# Side-chain choices at a nanobody interface

The target is the glycosyl hydrolase family 98 putative carbohydrate-binding module domain-containing protein from Actinoplanes xinjiangensis, possibly a single domain of it.

Target sequence: MDLEPVAGAALIRVTAASVFDLPCATNTDRDRERAVRFAVPRGYGGFRSRVVSSGIRDIARLDVRGDNKTLTSVPFTPGQSEVDVSTAVAGHAVLELRITCARPGGAVTFFNAALTR

Starting nanobody, numbered sequentially rather than by an antibody scheme: QVQLQESGGGLVQAGGSLRLSCAASGRTFSIYMMGWFRQAPGKEREFVATIRWSSGSTYYTDSVKGRFTISRDNAKNTVYLQMNSLKPDDTAVYYCAALVPLGESEYDFGYPKYWGQGTQVTVSS

Structure prediction before any mutation:
């Protein structure tokens, strides 16, 4: 199932996106943290994606959250790296993907992001 | 605001090669990443390869690593997909996409907002 992401606090739906990018923002508190949110329809209990970091200047952390509770955290260090993320999200209505970066620069990219049954 | 024009699709025998091109025009300054995606009949669209516009960093789906190469010519605002050692399983409509920030801020997440029309690649056995 393709995800329909919501930027920041507002619901903004995009079609058929299986690739998206969360940048590490500038060096202000407001810009060091980015998130995207997805509705979790009934009957879906898992989230999966390949996640690839590039250009990370220092430590970054990806949090996979359900209804404001952190379910999984994945660290990234400088250089390009990739990890397969799989997180149980059953019983949650909103999935949030949140990146927190020690320094601005770089991003993480999600490939084949999907909710699973 | 951004138009993408694809070319280079066609029919090729297994083991053969094709080169796809995607020229971007219009307000291209917001593009920071481009990619190729494909959709076979009855299947969901999947990513194939991506390239970051400024750095040239690339990433490939596992099934094409070592066979496909994405590249860019920033002067022409064009991205290419060189496809070698083609297999029947590579048969699909191939789409070019340009990723831009969702909102007005360059710090918003990026998503594939602009898409080409698709070009058919058919690999016969």
């Amino acid at each position: 199932m393709d995800l329909e992401p919501v930027a920041g606090a507002a619901l903004i739906r995009v079609t058929a996106a299986s690739v998206f990018d969360l940048p590490c923002a500038t060096n202000t508190d407001r810009d060091r943290e980015r998130a995207v949110r997805f509705a979790v329809p009934r009957g879906y209990g898992g989230f999966r994606s390949r996640v690839v970091s590039s250009g990370i200047r220092d430590i970054a952390r990806l949090d996979v959250r359900g209804d404001n509770k952190t379910l999984t955290s994945v660290p990234f260090t400088p250089g390009q790296s990739e990890v397969d993320v799989s997180t149980a999200v059953a019983g949650h209505a909103v999935l949030e993907l949140r990146i927190t970066c020690a320094r601005p620069g770089g991003a993480v990219t999600f490939f084949n992001a999907a909710l699973t049954r | 605001q951004v138009q993408l024009q694809e070319s280079g699709g066609g029919l090729v025998q297994a083991g053969g090669s094709l080169r796809l091109s995607c020229a971007a025009s219009g307000r291209t300054f917001s593009i920071y990443m481009m990619g190729w995606f494909r959709q076979a009949p009855g299947k969901e669209r999947e990513f194939v390869a991506t390239i970051r516009w400024s750095s040239g960093s690339t990433y490939y789906t596992d099934s094409v690593k070592g066979r496909f190469t994405i590249s860019r010519d920033n002067a022409k605002n064009t991205v290419y997909l060189q496809m070698n050692s083609l297999k029947p399983d590579d048969t699909a409509v191939y789409y070019c996409a340009a990723l831009v920030p969702l909102g007005e801020s360059e710090y918003d997440f990026g998503y594939p907002k602009y898409w080409g029309q698709g070009t058919q690649v058919t690999v016969s056995s």

Every structure and binding outcome here comes from computation, not experiment.

## Round 1: F109G

The binder's Phe109, in CDR3, rests against target Phe20 and Val36. The predicted effect of F109G is unfavorable for binding. Glycine only grazes target Asp21 and Pro23, and probably leaves the hydrophobic patch uncovered.

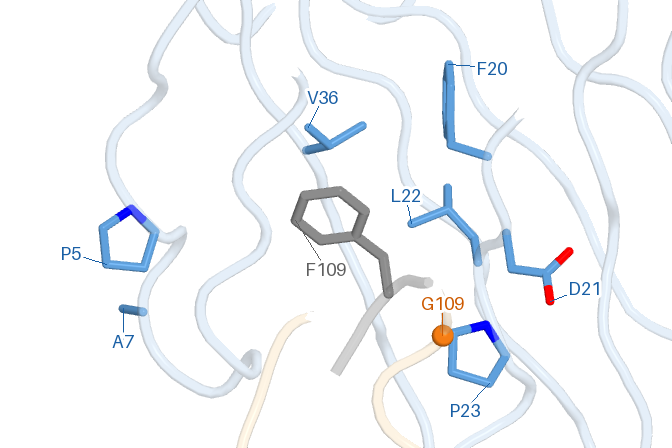
F109G near target Phe20 and Val36, with the old side chain gray, the new residue orange and target residues blue. Each close-up shows one of several predicted models, with close polar atoms joined by dashes; the description keeps to bonds found in a majority of the models.

## Round 2: R52Y

Arg52, in the binder's CDR2, forms a salt bridge with target Asp21 and hydrogen bonds with Ser54 and Thr109. Against the running best, R52Y is predicted to bind far more weakly. No reliable binding position emerges, plausibly because tyrosine lacks arginine's charge and its spread of hydrogen-bond donors.

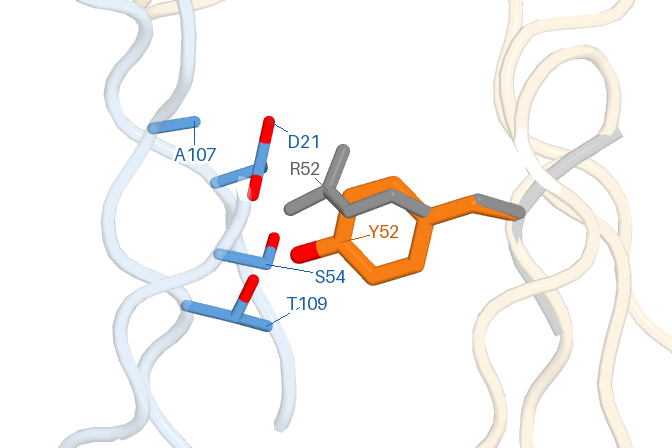
R52Y overlaid on the earlier pose, near target Asp21, Ser54 and Thr109.

## Round 3: Y107E

Tyr107, in CDR3, lies against target Ala25 and Thr26, and makes a backbone hydrogen bond to Arg34. For Y107E, the prediction is a loss of affinity. Glutamate finds no lasting contact, suggesting that the ring helps seat this part of the binder's loop.

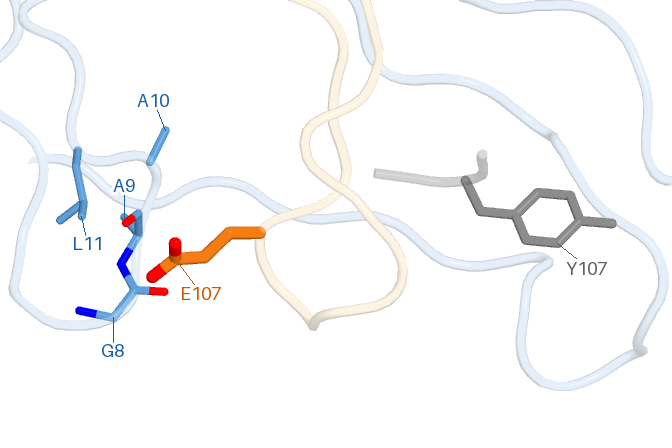
Y107E near target residues Gly8 to Leu11, with the old binder overlaid on the new pose.

## Round 4: Y111E

The binder's Tyr111, also in CDR3, only brushes target Val19. The Y111E variant's predicted affinity decreases sharply. The complex cannot be modelled with confidence. So light a contact does not explain this, though the ring may support CDR3's shape, or a charge may be poorly tolerated near valine.

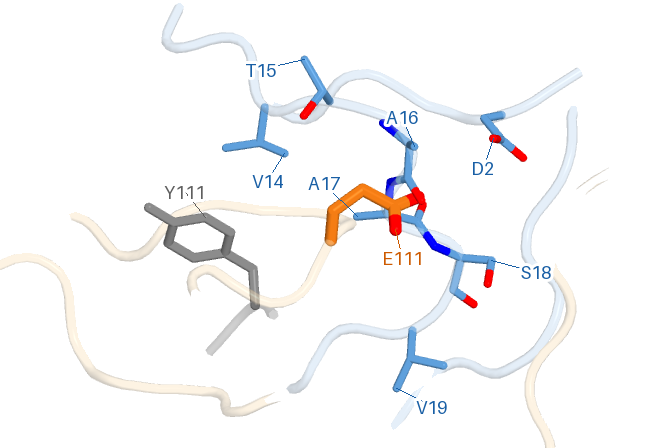
Y111E overlaid on the earlier pose, near target residues Val14 to Val19.

## Round 5: L99F

Leu99, in the binder's CDR3, hardly reaches Val19 on a target strand. The predicted effect of L99F is favorable, and the variant becomes the running best. Phenylalanine now packs against Val19, so the larger ring likely fills space that leucine leaves open. The gain comes even though binder Lys65 loses its salt bridge with target Glu82.

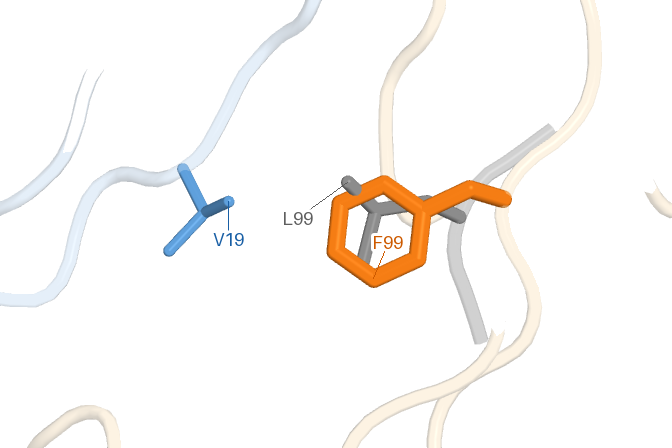
L99F beside target Val19.

## Round 6: Y107I

In the running best, binder Tyr107 retains its backbone hydrogen bond to target Arg34. Y107I is predicted to bind more weakly. Isoleucine merely skims target Ala35 and Arg37. Binder Phe109 gains contact with target Ile12, but Thr50 and Tyr59 lose packing on target Phe111 and Arg50, respectively. With glutamate also disfavored, tyrosine's shape seems to matter beyond hydrophobicity alone.

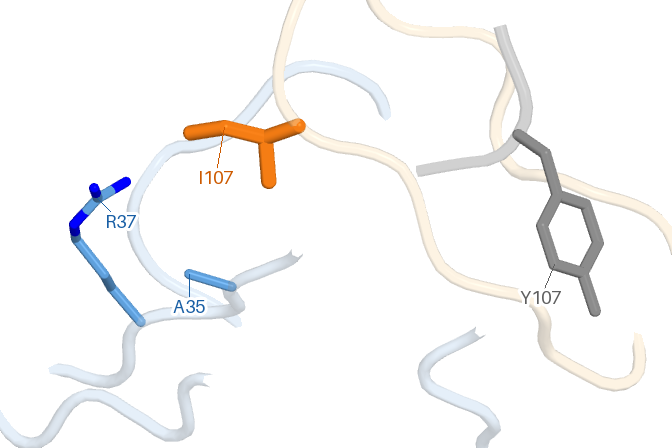
Y107I near target Ala35 and Arg37, with the old binder overlaid on the new pose.

## Round 7: T50D

The binder's Thr50, in CDR2, sits against target Phe111. For T50D, the prediction is a large loss of affinity. The variant has no dependable docked arrangement. Burying a carboxylate against a nonpolar ring would strip away its water without supplying a partner, a likely cause.

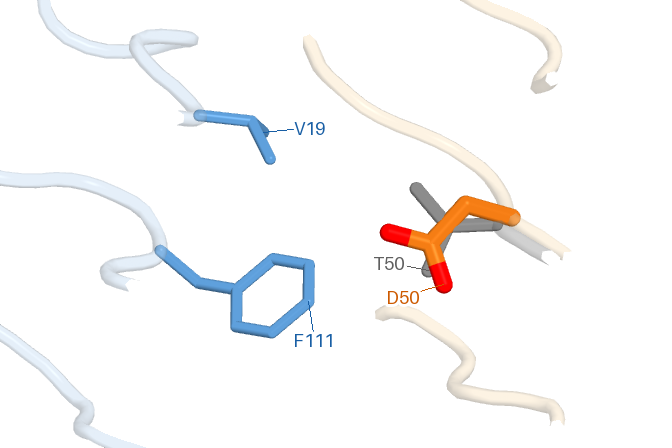
T50D overlaid on the earlier pose, near target Val19 and Phe111.

## Round 8: T50M

T50M replaces the same threonine, which contacts target Phe111, with a longer, nonpolar residue. The variant's predicted affinity decreases. Methionine still packs on Phe111, but binder Tyr59 loses packing on target Arg50, and Lys65 moves away from that arginine's like charge. The extra bulk may displace its neighbors, so this site seems to prefer something both small and uncharged.

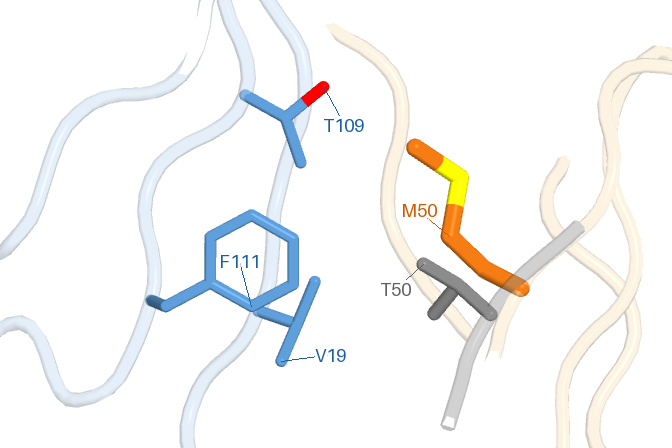
T50M near target Val19, Thr109 and Phe111.

## Round 9: L102D

Leu102, in CDR3, has no persistent target contact in the running best. The predicted effect of L102D is unfavorable. Aspartate lightly touches target Gly8, Ala9 and Ile12, while binder Phe109 gains packing on Ile12. These contacts leave the result unclear, although this nonpolar stretch offers a charge little compensation.

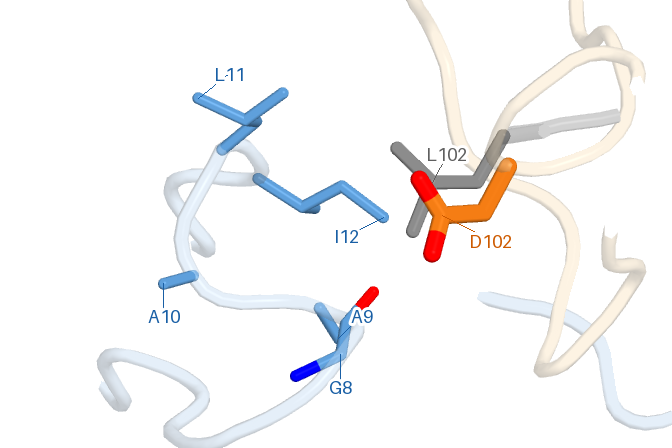
L102D near target residues Gly8 to Ile12.

## Round 10: Y32F

The binder's Tyr32, in CDR1, packs against target Asp21. Y32F is predicted to bind more strongly, making L99F+Y32F the running best. Phenylalanine keeps that contact, while binder Tyr59 loses packing on target Arg50. The contacts do not account for the gain; perhaps tyrosine's hydroxyl was partly buried without a good partner.

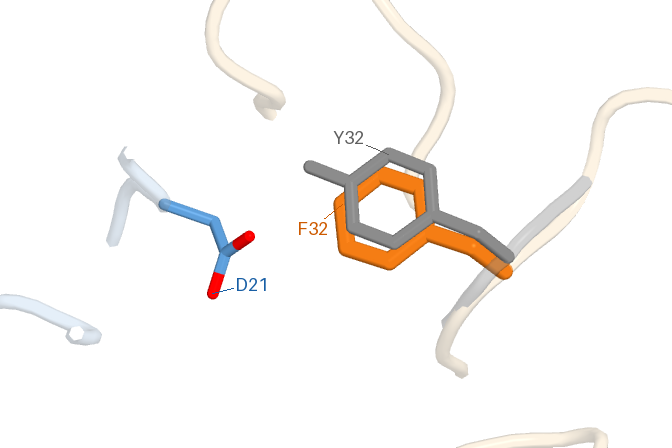
Y32F beside target Asp21.

## Round 11: L102G

In the updated running best, binder Leu102 rests on Ala9 in a target loop. For L102G, the prediction is a loss of affinity. Glycine holds no stable contact, binder Asp62 loses its salt bridge with target Arg50, and Tyr107 leaves target Thr26. Taken with the aspartate result, this suggests that nonpolar bulk helps here, even where its contact varies between models.

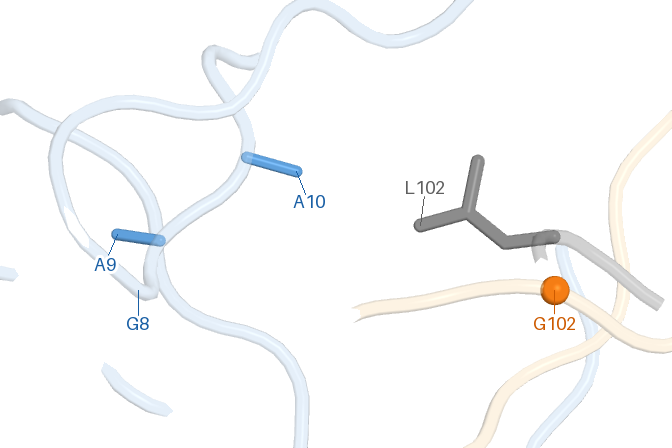
L102G near target Gly8, Ala9 and Ala10.

## Round 12: F99L

F99L restores leucine where the binder's Phe99 packs against target Val19, while keeping Phe32. The variant's predicted affinity decreases steeply. Leucine again scarcely meets Val19, and binder Tyr107 loses contact with target Thr26. The reversal supports the inference that the ring's reach matters, with either residue at position 32.

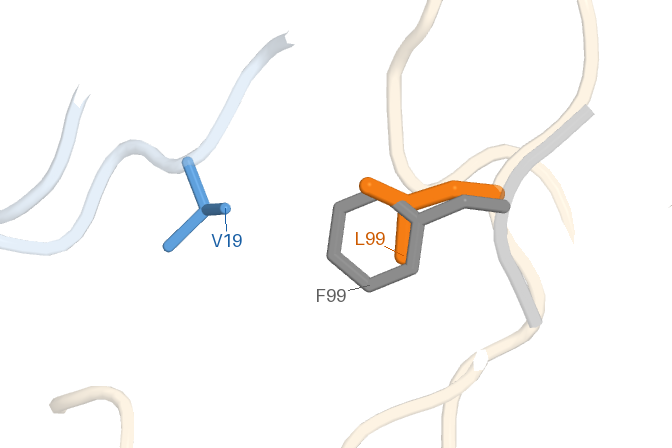
F99L beside target Val19.

## Round 13: R52Q

Binder Arg52 still pairs with target Asp21 and hydrogen-bonds to Ser54 and Thr109. The predicted effect of R52Q is strongly unfavorable. No trustworthy complex emerges. Glutamine, like tyrosine, can form hydrogen bonds but is neutral, so arginine's charge and geometry are probably what this site needs.

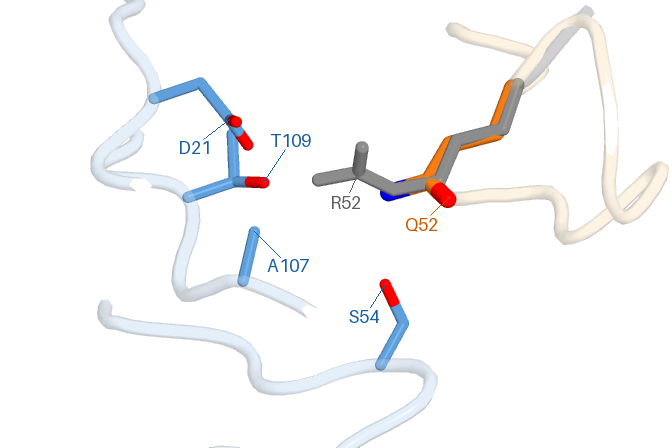
R52Q overlaid on the earlier pose, near target Asp21, Ser54 and Thr109.

## Round 14: F99H

F99H puts a smaller, polar ring where binder Phe99 meets target Val19. Against the running best, it is predicted to bind much more weakly. Histidine still packs on Val19, but binder Arg52 loses its hydrogen bond to target Ser54, and Leu102 leaves target Ala9. Alongside the leucine result, this suggests that the position needs both size and nonpolar character.

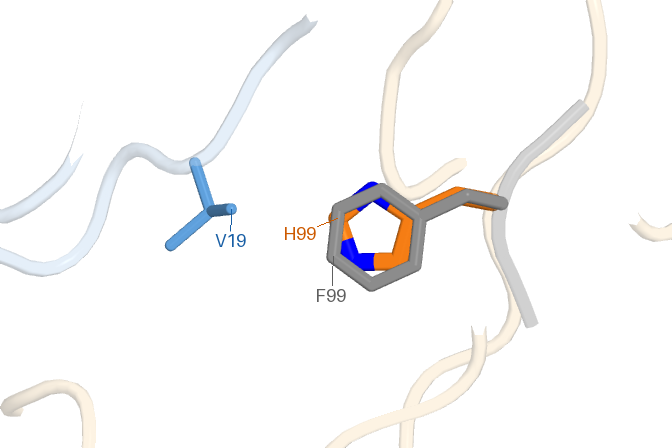
F99H beside target Val19.

## Round 15: E106G

Glu106, in the binder's CDR3, makes no consistent contact with the target. For E106G, the prediction is a loss of affinity. Glycine makes none either. Binder Asp108 gains a salt bridge with target Arg34, but Leu102 and Tyr107 lose packing on target Ala9 and Thr26, respectively. Glycine's flexibility may let the loop rearrange.

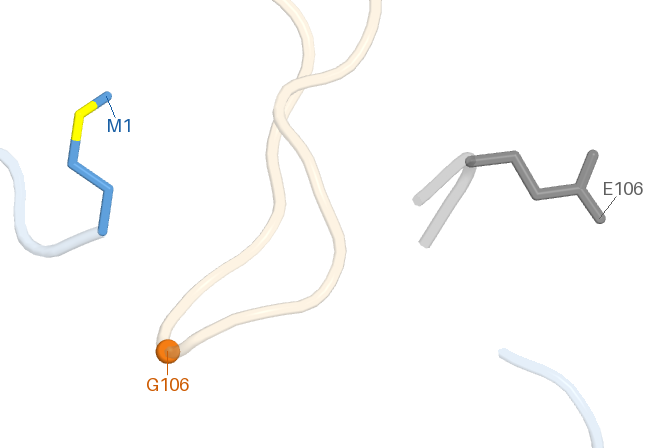
E106G with target Met1 drawn and the old binder overlaid on the new pose.

## What the target wants from a binder

The best design overall is L99F+Y32F. It is predicted to bind far better than the starting nanobody, and its modelled interface carries moderate confidence.

Final sequence: QVQLQESGGGLVQAGGSLRLSCAASGRTFSIFMMGWFRQAPGKEREFVATIRWSSGSTYYTDSVKGRFTISRDNAKNTVYLQMNSLKPDDTAVYYCAAFVPLGESEYDFGYPKYWGQGTQVTVSS

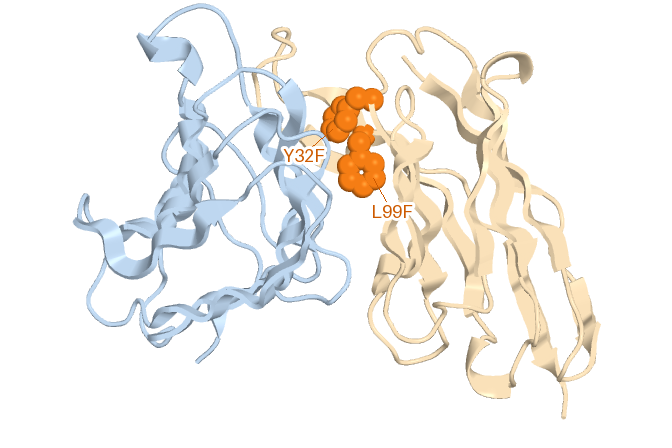
The final complex, with the target pale blue, the binder pale orange and the side chains changed by L99F+Y32F as orange spheres.

The predictions favor nonpolar cover over target Val19 and Phe111. On the binder, that means phenylalanine at 99 rather than leucine or histidine, and a compact, neutral threonine at 50. Framework Phe37 and Phe47, though untested, pack on the same patch.

At target Asp21, the models favor binder Arg52 for the salt bridge, with phenylalanine rather than tyrosine at 32. Binder Gly110 adds a backbone hydrogen bond to Asp21, while Tyr59 and Asp62 engage target Arg50; these positions also remain untested.

Along the binder's CDR3, the predictions favor keeping Leu102 by target Ala9, Tyr107 by Thr26 and Arg34, and Phe109 on Ala10, Leu22 and Val36. Tyr111 is also worth keeping, despite its faint contact in the starting model. They disfavor neutral replacements at 52, extra bulk at 50, acidic residues at 50, 102, 107 and 111, and glycine at 102, 106 and 109.